# Tuning a minibinder against an archaeal PUA domain protein

The target is a PUA domain-containing protein from Nanoarchaeota, and the sequence used here may be just one domain of it.

Target sequence: MKSLDKKSRKNLIEILKNNYKIECEKLKNENIFLDEENNIYIYNNIPIAFIKDNKIYPTIFLINECETNMNYIKVNIGAKEKILNGADVFRPGIIEFSDFKKDEIILIISEDDKLLAIGRALYDSNDAIKMEKGKIIENIHYYGDKITKYYLNKIKN

Starting binder, 66 residues: DEELKEIVKAFLAELQEKKKKAEENKKGSGKVRLSSAEAFFEFMVPALKDFLKENGIDLDIDELLQ

Predicted complex (target, then binder):
Amino acid sequence: MKSLDKKSRKNLIEILKNNYKIECEKLKNENIFLDEENNIYIYNNIPIAFIKDNKIYPTIFLINECETNMNYIKVNIGAKEKILNGADVFRPGIIEFSDFKKDEIILIISEDDKLLAIGRALYDSNDAIKMEKGKIIENIHYYGDKITKYYLNKIKN
Amino acid sequence: DEELKEIVKAFLAELQEKKKKAEENKKGSGKVRLSSAEAFFEFMVPALKDFLKENGIDLDIDELLQ
């Protein structure tokens, strides 16, 4: 596990701001580590970001640390358990859309206003809202996944 | 393992503190903070239970949360 230098830390903060609209300026003077084996960025034992397919993504845990303007969908209560088991989000489960574009990373929020996951939009929101069925959001990271288990294992250490 | 019990207790205390802080923000702020902080507590406890079960660790999380 390797501590980020100032340049790398600044780059991470800029990516979070510019690509995901997550304001993490408070972290610019903080120790951030990269676990190069697992491709996970860590602040204060919290996994805050990860690398997948050569892209940096925020975690659901970062949302407790930094303010966000990420777009979202809201899902009905029946979809909640499936999403927390890694299921992608299908049109019938979605009860609300914010305004997002295809390939945008968005928040997946339950009907009772709880953050469940992040995912990638497979369609523009304006197109997705017109659909009656089909996969709309690819589930990328959710509570209970491997990153969650990494977090729990980090606490054990 | 008593050391592991203490680590789990410390983590559960952290989860409860985050939930308490989120409840305070609900009274003074918008819904986005609630969606993040209450989700943290609500879903991290079951994730911890599953993690312990998968690792063969016999701890009663509900008893520790009392």
């Amino acid at each position: 596990m390797k501590s980020l230098d100032k340049k790398s830390r600044k780059n991470l903060i800029e990516i979070l701001k510019n690509n995901y609209k997550i304001e993490c300026e408070k972290l610019k003077n903080e120790n951030i580590f990269l676990d190069e084996e697992n491709n996970i960025y860590i602040y204060n034992n919290i996994p805050i970001a990860f690398i997948k397919d050569n892209k940096i993504y925020p975690t659901i845990f970062l949302i407790n640390e930094c303010e966000t303007n990420m777009n979202y969908i809201k899902v009905n209560i029946g979809a909640k358990e499936k999403i927390l088991n890694g299921a992608d989000v299908f049109r019938p489960g979605i009860i609300e859309f914010s305004d997002f574009k295809k390939d945008e990373i968005i928040l997946i929020i339950s009907e009772d206003d709880k953050l469940l996951a992040i995912g990638r939009a497979l369609y523009d929101s304006n197109d997705a809202i017109k659909m009656e069925k089909g996969k709309i959001i690819e589930n990328i990271h959710y509570y209970g996944d491997k990153i969650t288990k990494y977090y729990l294992n980090k606490i054990k250490n | 393992d008593e050391e592991l019990k203490e680590i789990v207790k410390a983590f559960l205390a952290e989860l409860q503190e985050k939930k308490k802080k989120a409840e305070e923000n609900k009274k003074g702020s918008g819904k986005v903070r609630l969606s993040s902080a209450e989700a943290f507590f609500e879903f991290m406890v079951p994730a911890l239970k599953d993690f312990l079960k998968e690792n063969g660790i016999d701890l009663d999380i509900d008893e520790l949360l009392q």

The site includes the target's C-terminal helix (T148 to K156), a helical patch from F61 to E65, and loops carrying D112 to L115 and Y143. The binder meets it with two helices and the loop between them. All structures and outcomes here are computed, not measured, and may not reflect real binding.

Each variant is compared with its parent, the best design so far. Mutations are always in the binder.

## E42→Q

Does the binder bind the target better with E42→Q?

Prediction: No, about the same. In helix 2, E42 forms salt bridges with target K80 and K114, but also sits near the like charge of target D112. Neutral glutamine only grazes the lysines. Losing attraction and repulsion together may roughly cancel out. The parent stays.

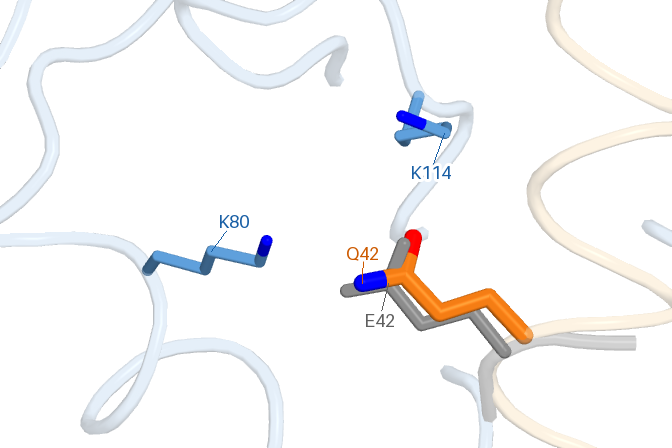
E42→Q beside target K80 and K114, with the old side chain gray, the new one orange and target residues blue. Here and below, any dashes link polar atoms that lie close in one sampled model; the text goes by what most predictions agree on, which may be fewer bonds.

## S35→D and E38→V

Would dropping S35→D with E38→V from the panel mean missing a better binder?

Prediction: No, it binds about the same. Loop position 35 keeps its hydrogen bond to target D113, which runs backbone to backbone and needs no particular side chain. In helix 2, E38 lies against target K114, which the shorter valine hardly reaches. Neither mutation is kept.

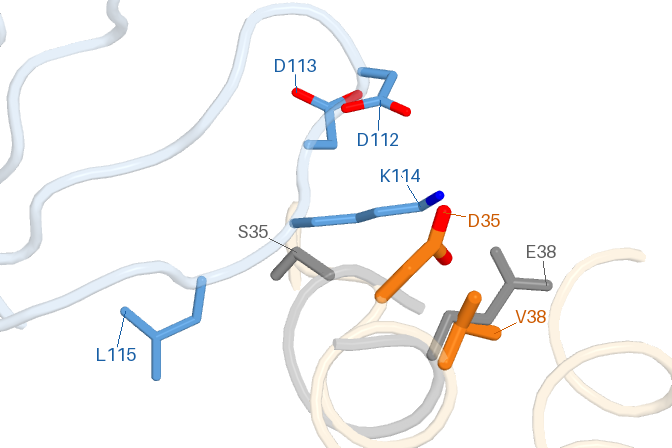
S35→D and E38→V with target D112, D113, K114 and L115.

## F40→Q and F51→W

How do F40→Q and F51→W affect recognition of the target?

Prediction: Recognition improves. Both sit in helix 2. F40 rests against target F61, N64 and Y151, whereas glutamine hydrogen-bonds to N64 and leans on Y143. At position 51, tryptophan keeps phenylalanine's contacts with target L152 and N153, reaches K156 and adds a hydrogen bond to N153.

Both new side chains can pack and hydrogen-bond, which plausibly suits these partly polar surfaces, though their contributions can't be separated. This variant becomes the parent.

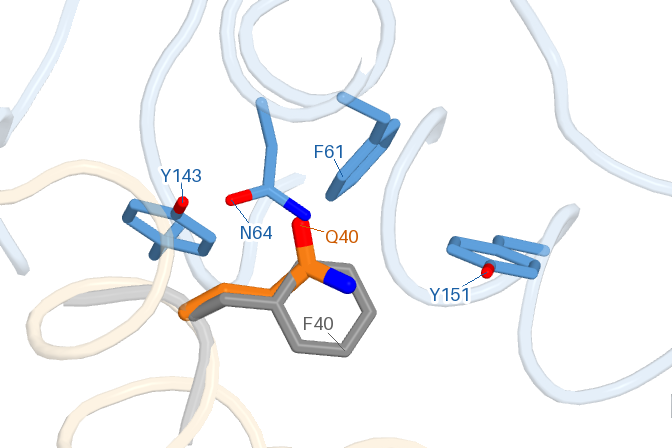
F40→Q among target F61, N64, Y143 and Y151.

## D50→E

Does D50→E make the binder bind better?

Prediction: No, worse. Neither acid at this helix 2 position makes lasting contact with the target. Farther away, the binder's loop loses its touch on target I109 and its backbone bond to D113, but the contacts don't explain how a slightly longer side chain would cause that. D50 stays.

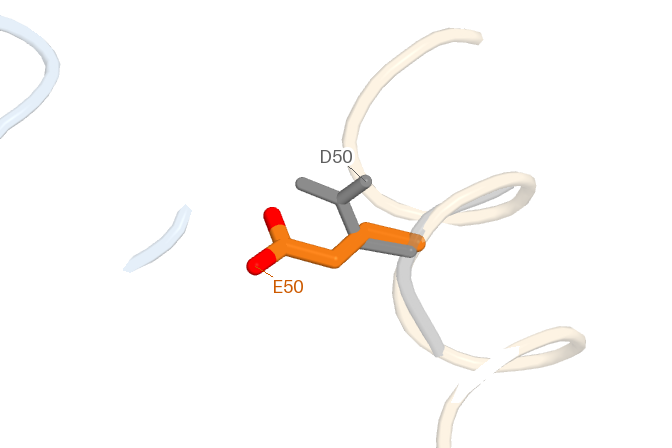
D50→E, with no target residue close enough to be drawn.

## E38→L and F43→L

If we skip E38→L with F43→L, do we miss a better binder?

Prediction: No, skip it; binding declines. In helix 2, F43 spreads across target K80, L84, L116 and Y143, while leucine reaches only L84 and Y143. Position 38 goes from brushing target K114 to no stable contact. The binder's loop also loses contacts with target I109, D113 and L115. Either mutation could be responsible, and both are discarded.

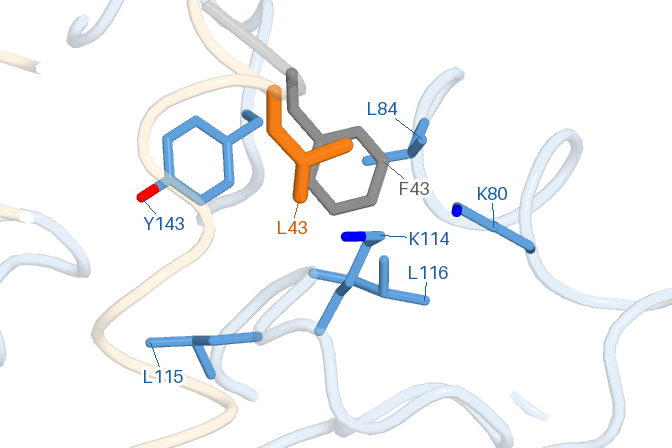
F43→L with target K80, L84, K114, L115, L116 and Y143.

## F11→K

What does F11→K do to recognition?

Prediction: Recognition suffers badly. From helix 1, F11 nestles against Y151, L152 and I155 on the target's C-terminal helix. With lysine, the binder can no longer be placed reliably, so there are no new contacts to read. The likely problem is trading an aromatic ring for a charge on a hydrophobic patch. F11 stays.

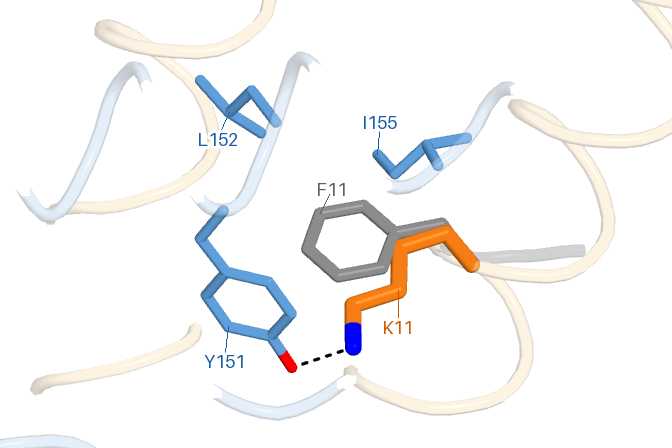
F11→K beside target Y151, L152 and I155.

## I7→R

Is binding better with I7→R?

Prediction: Yes, better. In helix 1, I7 simply touches target I155. Arginine keeps that contact and adds hydrogen bonds to the backbone of target I155 and K156, while binder L4 and W51 gain contacts in the same area.

The end of a helix exposes backbone carbonyls, natural partners for arginine's charged tip, which probably explains the gain. R7 joins the parent.

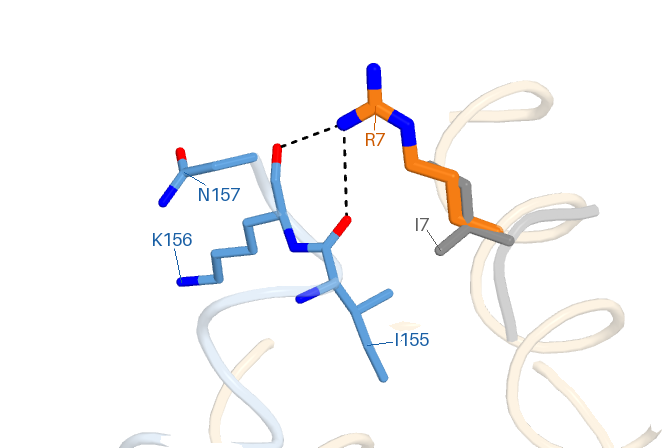
I7→R near target I155, K156 and N157.

## R7→Q and E38→R

Would leaving out R7→Q with E38→R cost us a better binder?

Prediction: No, leave it out; binding declines. Glutamine at position 7 touches target K156 but lacks arginine's backbone hydrogen bonds, and binder W51 loses its bond to target N153. R38 only skims target D113 and K114. The binder's loop gains contacts around target E65 to T68, apparently without compensating.

The result fits a useful role for R7, although E38→R may contribute. The parent is unchanged.

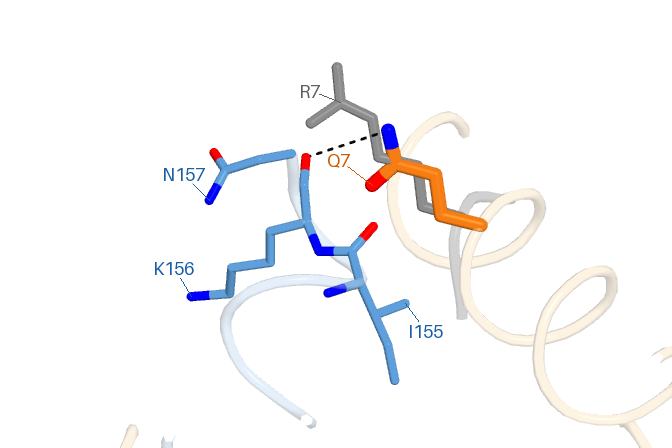
R7→Q near target I155, K156 and N157.

## L34→V

How does recognition respond to L34→V?

Prediction: It looks essentially the same. In this parent, loop residue L34 has no persistent target contact. Valine settles against the hydrophobic target residues I109 and L115, but an extra contact need not bring a predicted gain. L34 stays.

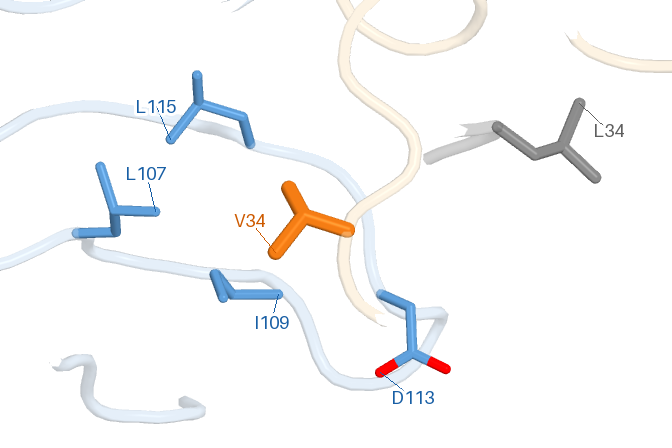
L34→V with target L107, I109, D113 and L115, the old binder laid onto the new pose.

## S35→D and A47→L

Does the binder bind better with S35→D and A47→L?

Prediction: Yes, better. In this parent, S35 makes only glancing contact with the target. Aspartate restores the backbone bond to target D113 and lies against positively charged K114. In helix 2, little A47 scarcely reaches the target, whereas leucine extends to Y143 and G144, probably filling spare room.

S35→D brought no predicted gain alongside E38→V, which hints at leucine, but neither mutation is tested alone. Both are carried forward.

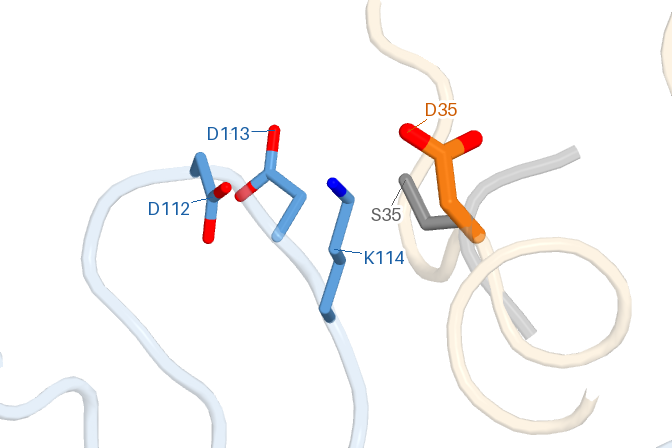
S35→D beside target D112, D113 and K114.

## L34→V and S36→A

Would we overlook a better binder by dropping L34→V with S36→A?

Prediction: No, it binds about the same. L34 now touches target I109, and valine adds L107 and L115. At the start of helix 2, alanine keeps serine's contact with target I63 and still touches N64, but has no hydroxyl to bond with it. These look like affordable trades, and neither is kept.

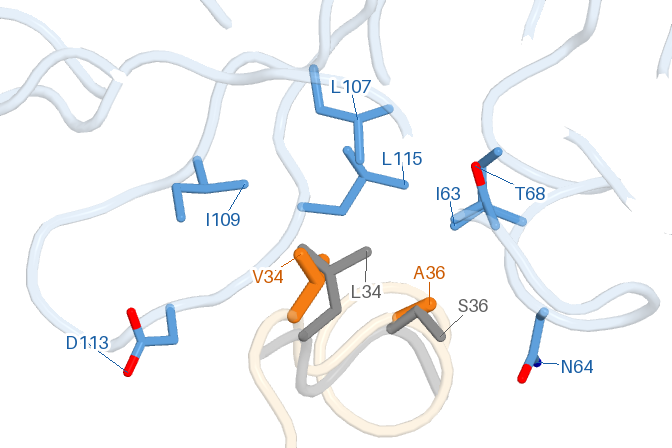
L34→V and S36→A with target I63, N64, L107, I109 and L115.

## S36→A and L59→I

What is the effect of S36→A with L59→I on recognition?

Prediction: Recognition suffers. Alanine again stays against target I63 and gives up the hydrogen bond to N64. Position 59, in the binder's tail, makes no sustained target contact as leucine or isoleucine, so any effect there is presumably indirect. The parent stays.

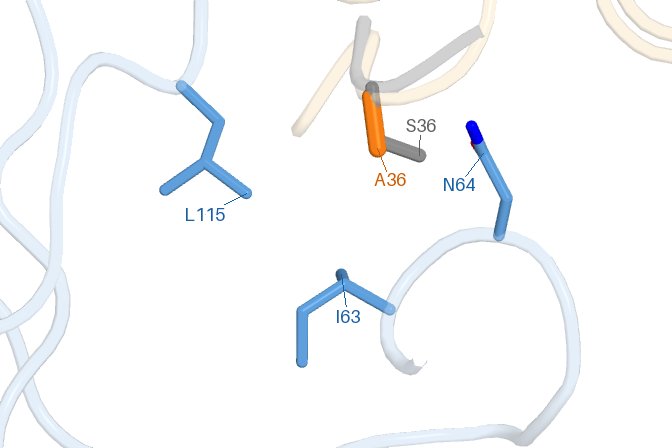
S36→A near target I63, N64 and L115.

## S36→A

Does S36→A alone give better binding?

Prediction: No, about the same. The bond to target N64 disappears again, while binder R33 gains a salt bridge with target E67 and Q40 a backbone hydrogen bond to Y143. The hydroxyl seems dispensable. That points to L59→I, alone or in combination, for the previous predicted decline, though the contacts don't say why. S36 stays.

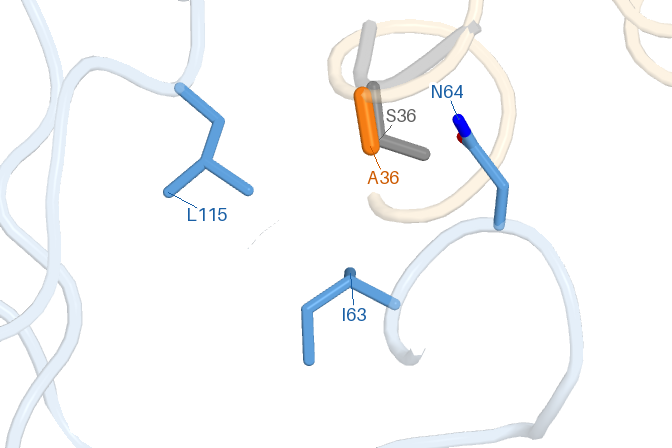
S36→A on its own, with target I63, N64 and L115.

## L48→V

If L48→V comes off the panel, is a better binder lost?

Prediction: No, drop it; binding declines. L48 in helix 2 presses against target L152, which valine can hardly reach. Shortening the side chain likely loosens the hydrophobic cluster there, and valine is also less comfortable in a helix. L48 stays.

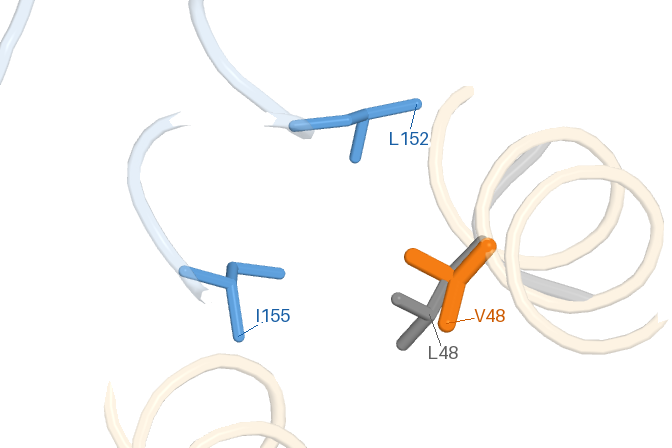
L48→V beside target L152 and I155.

## F43→N

How well is the target recognized with F43→N?

Prediction: Essentially as well as before. F43 contacts target K80, L84, K114, L116 and Y143, and asparagine keeps only Y143. The contacts don't explain why so much can go with so little effect. The result also cautions against blaming the earlier E38→L and F43→L outcome simply on the missing ring. F43 stays.

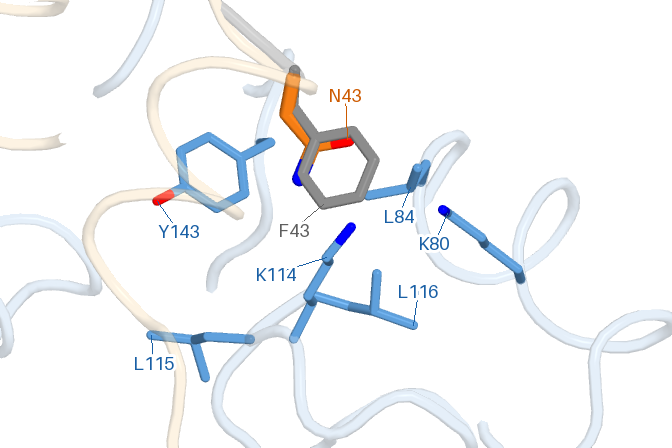
F43→N with target K80, L84, K114, L115, L116 and Y143.

## Q40→F and L47→A

Does the binder bind better with Q40→F and L47→A?

Prediction: No, far worse. Both mutations restore starting residues. Phenylalanine returns to target F61 and Y151, giving up glutamine's bond to N64 and its contact with Y143. Binder S36 and A37 lose their bonds to N64 too, and alanine retreats from target Y143 and G144.

Together, Q40 and L47 appear important, but this variant can't divide the credit. Both stay.

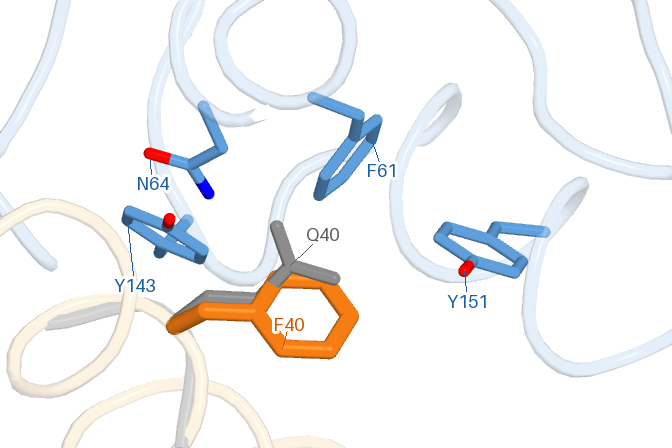
Q40→F among target F61, N64, Y143 and Y151.

## The best design

The best design carries I7→R, S35→D, F40→Q, A47→L and F51→W. It is predicted to bind far better than the start, with a confidently modelled interface.

Final sequence: DEELKERVKAFLAELQEKKKKAEENKKGSGKVRLDSAEAQFEFMVPLLKDWLKENGIDLDIDELLQ

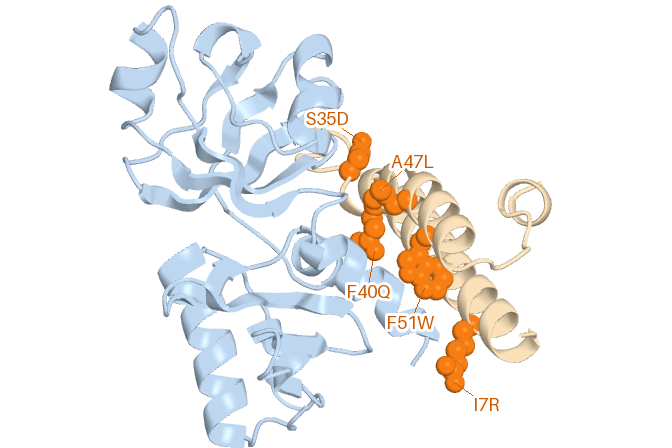
The final complex, with the target pale blue, the binder pale orange and side chains that differ from the start shown as orange spheres.

## What this target wants

The predictions favor hydrophobic cover for the target's C-terminal helix: phenylalanine at binder position 11 against Y151, L152 and I155, and leucine at 48 against L152. At that helix's end, they favor arginine at 7, bonding to the target's backbone.

They also favor glutamine at 40, facing target N64, leucine at 47 against Y143 and G144, tryptophan at 51 beside N153, and aspartate at 35 by D113 and K114. These four arrive in pairs, so their individual worth is less certain.

Binder positions 34, 36, 42 and 43 tolerate at least one substitution each, despite their contacts. The predictions argue against lysine at 11, a shorter side chain at 48, and reverting 40 and 47 together. Even conservative swaps away from the interface, as at 50 and probably 59, can weaken predicted binding.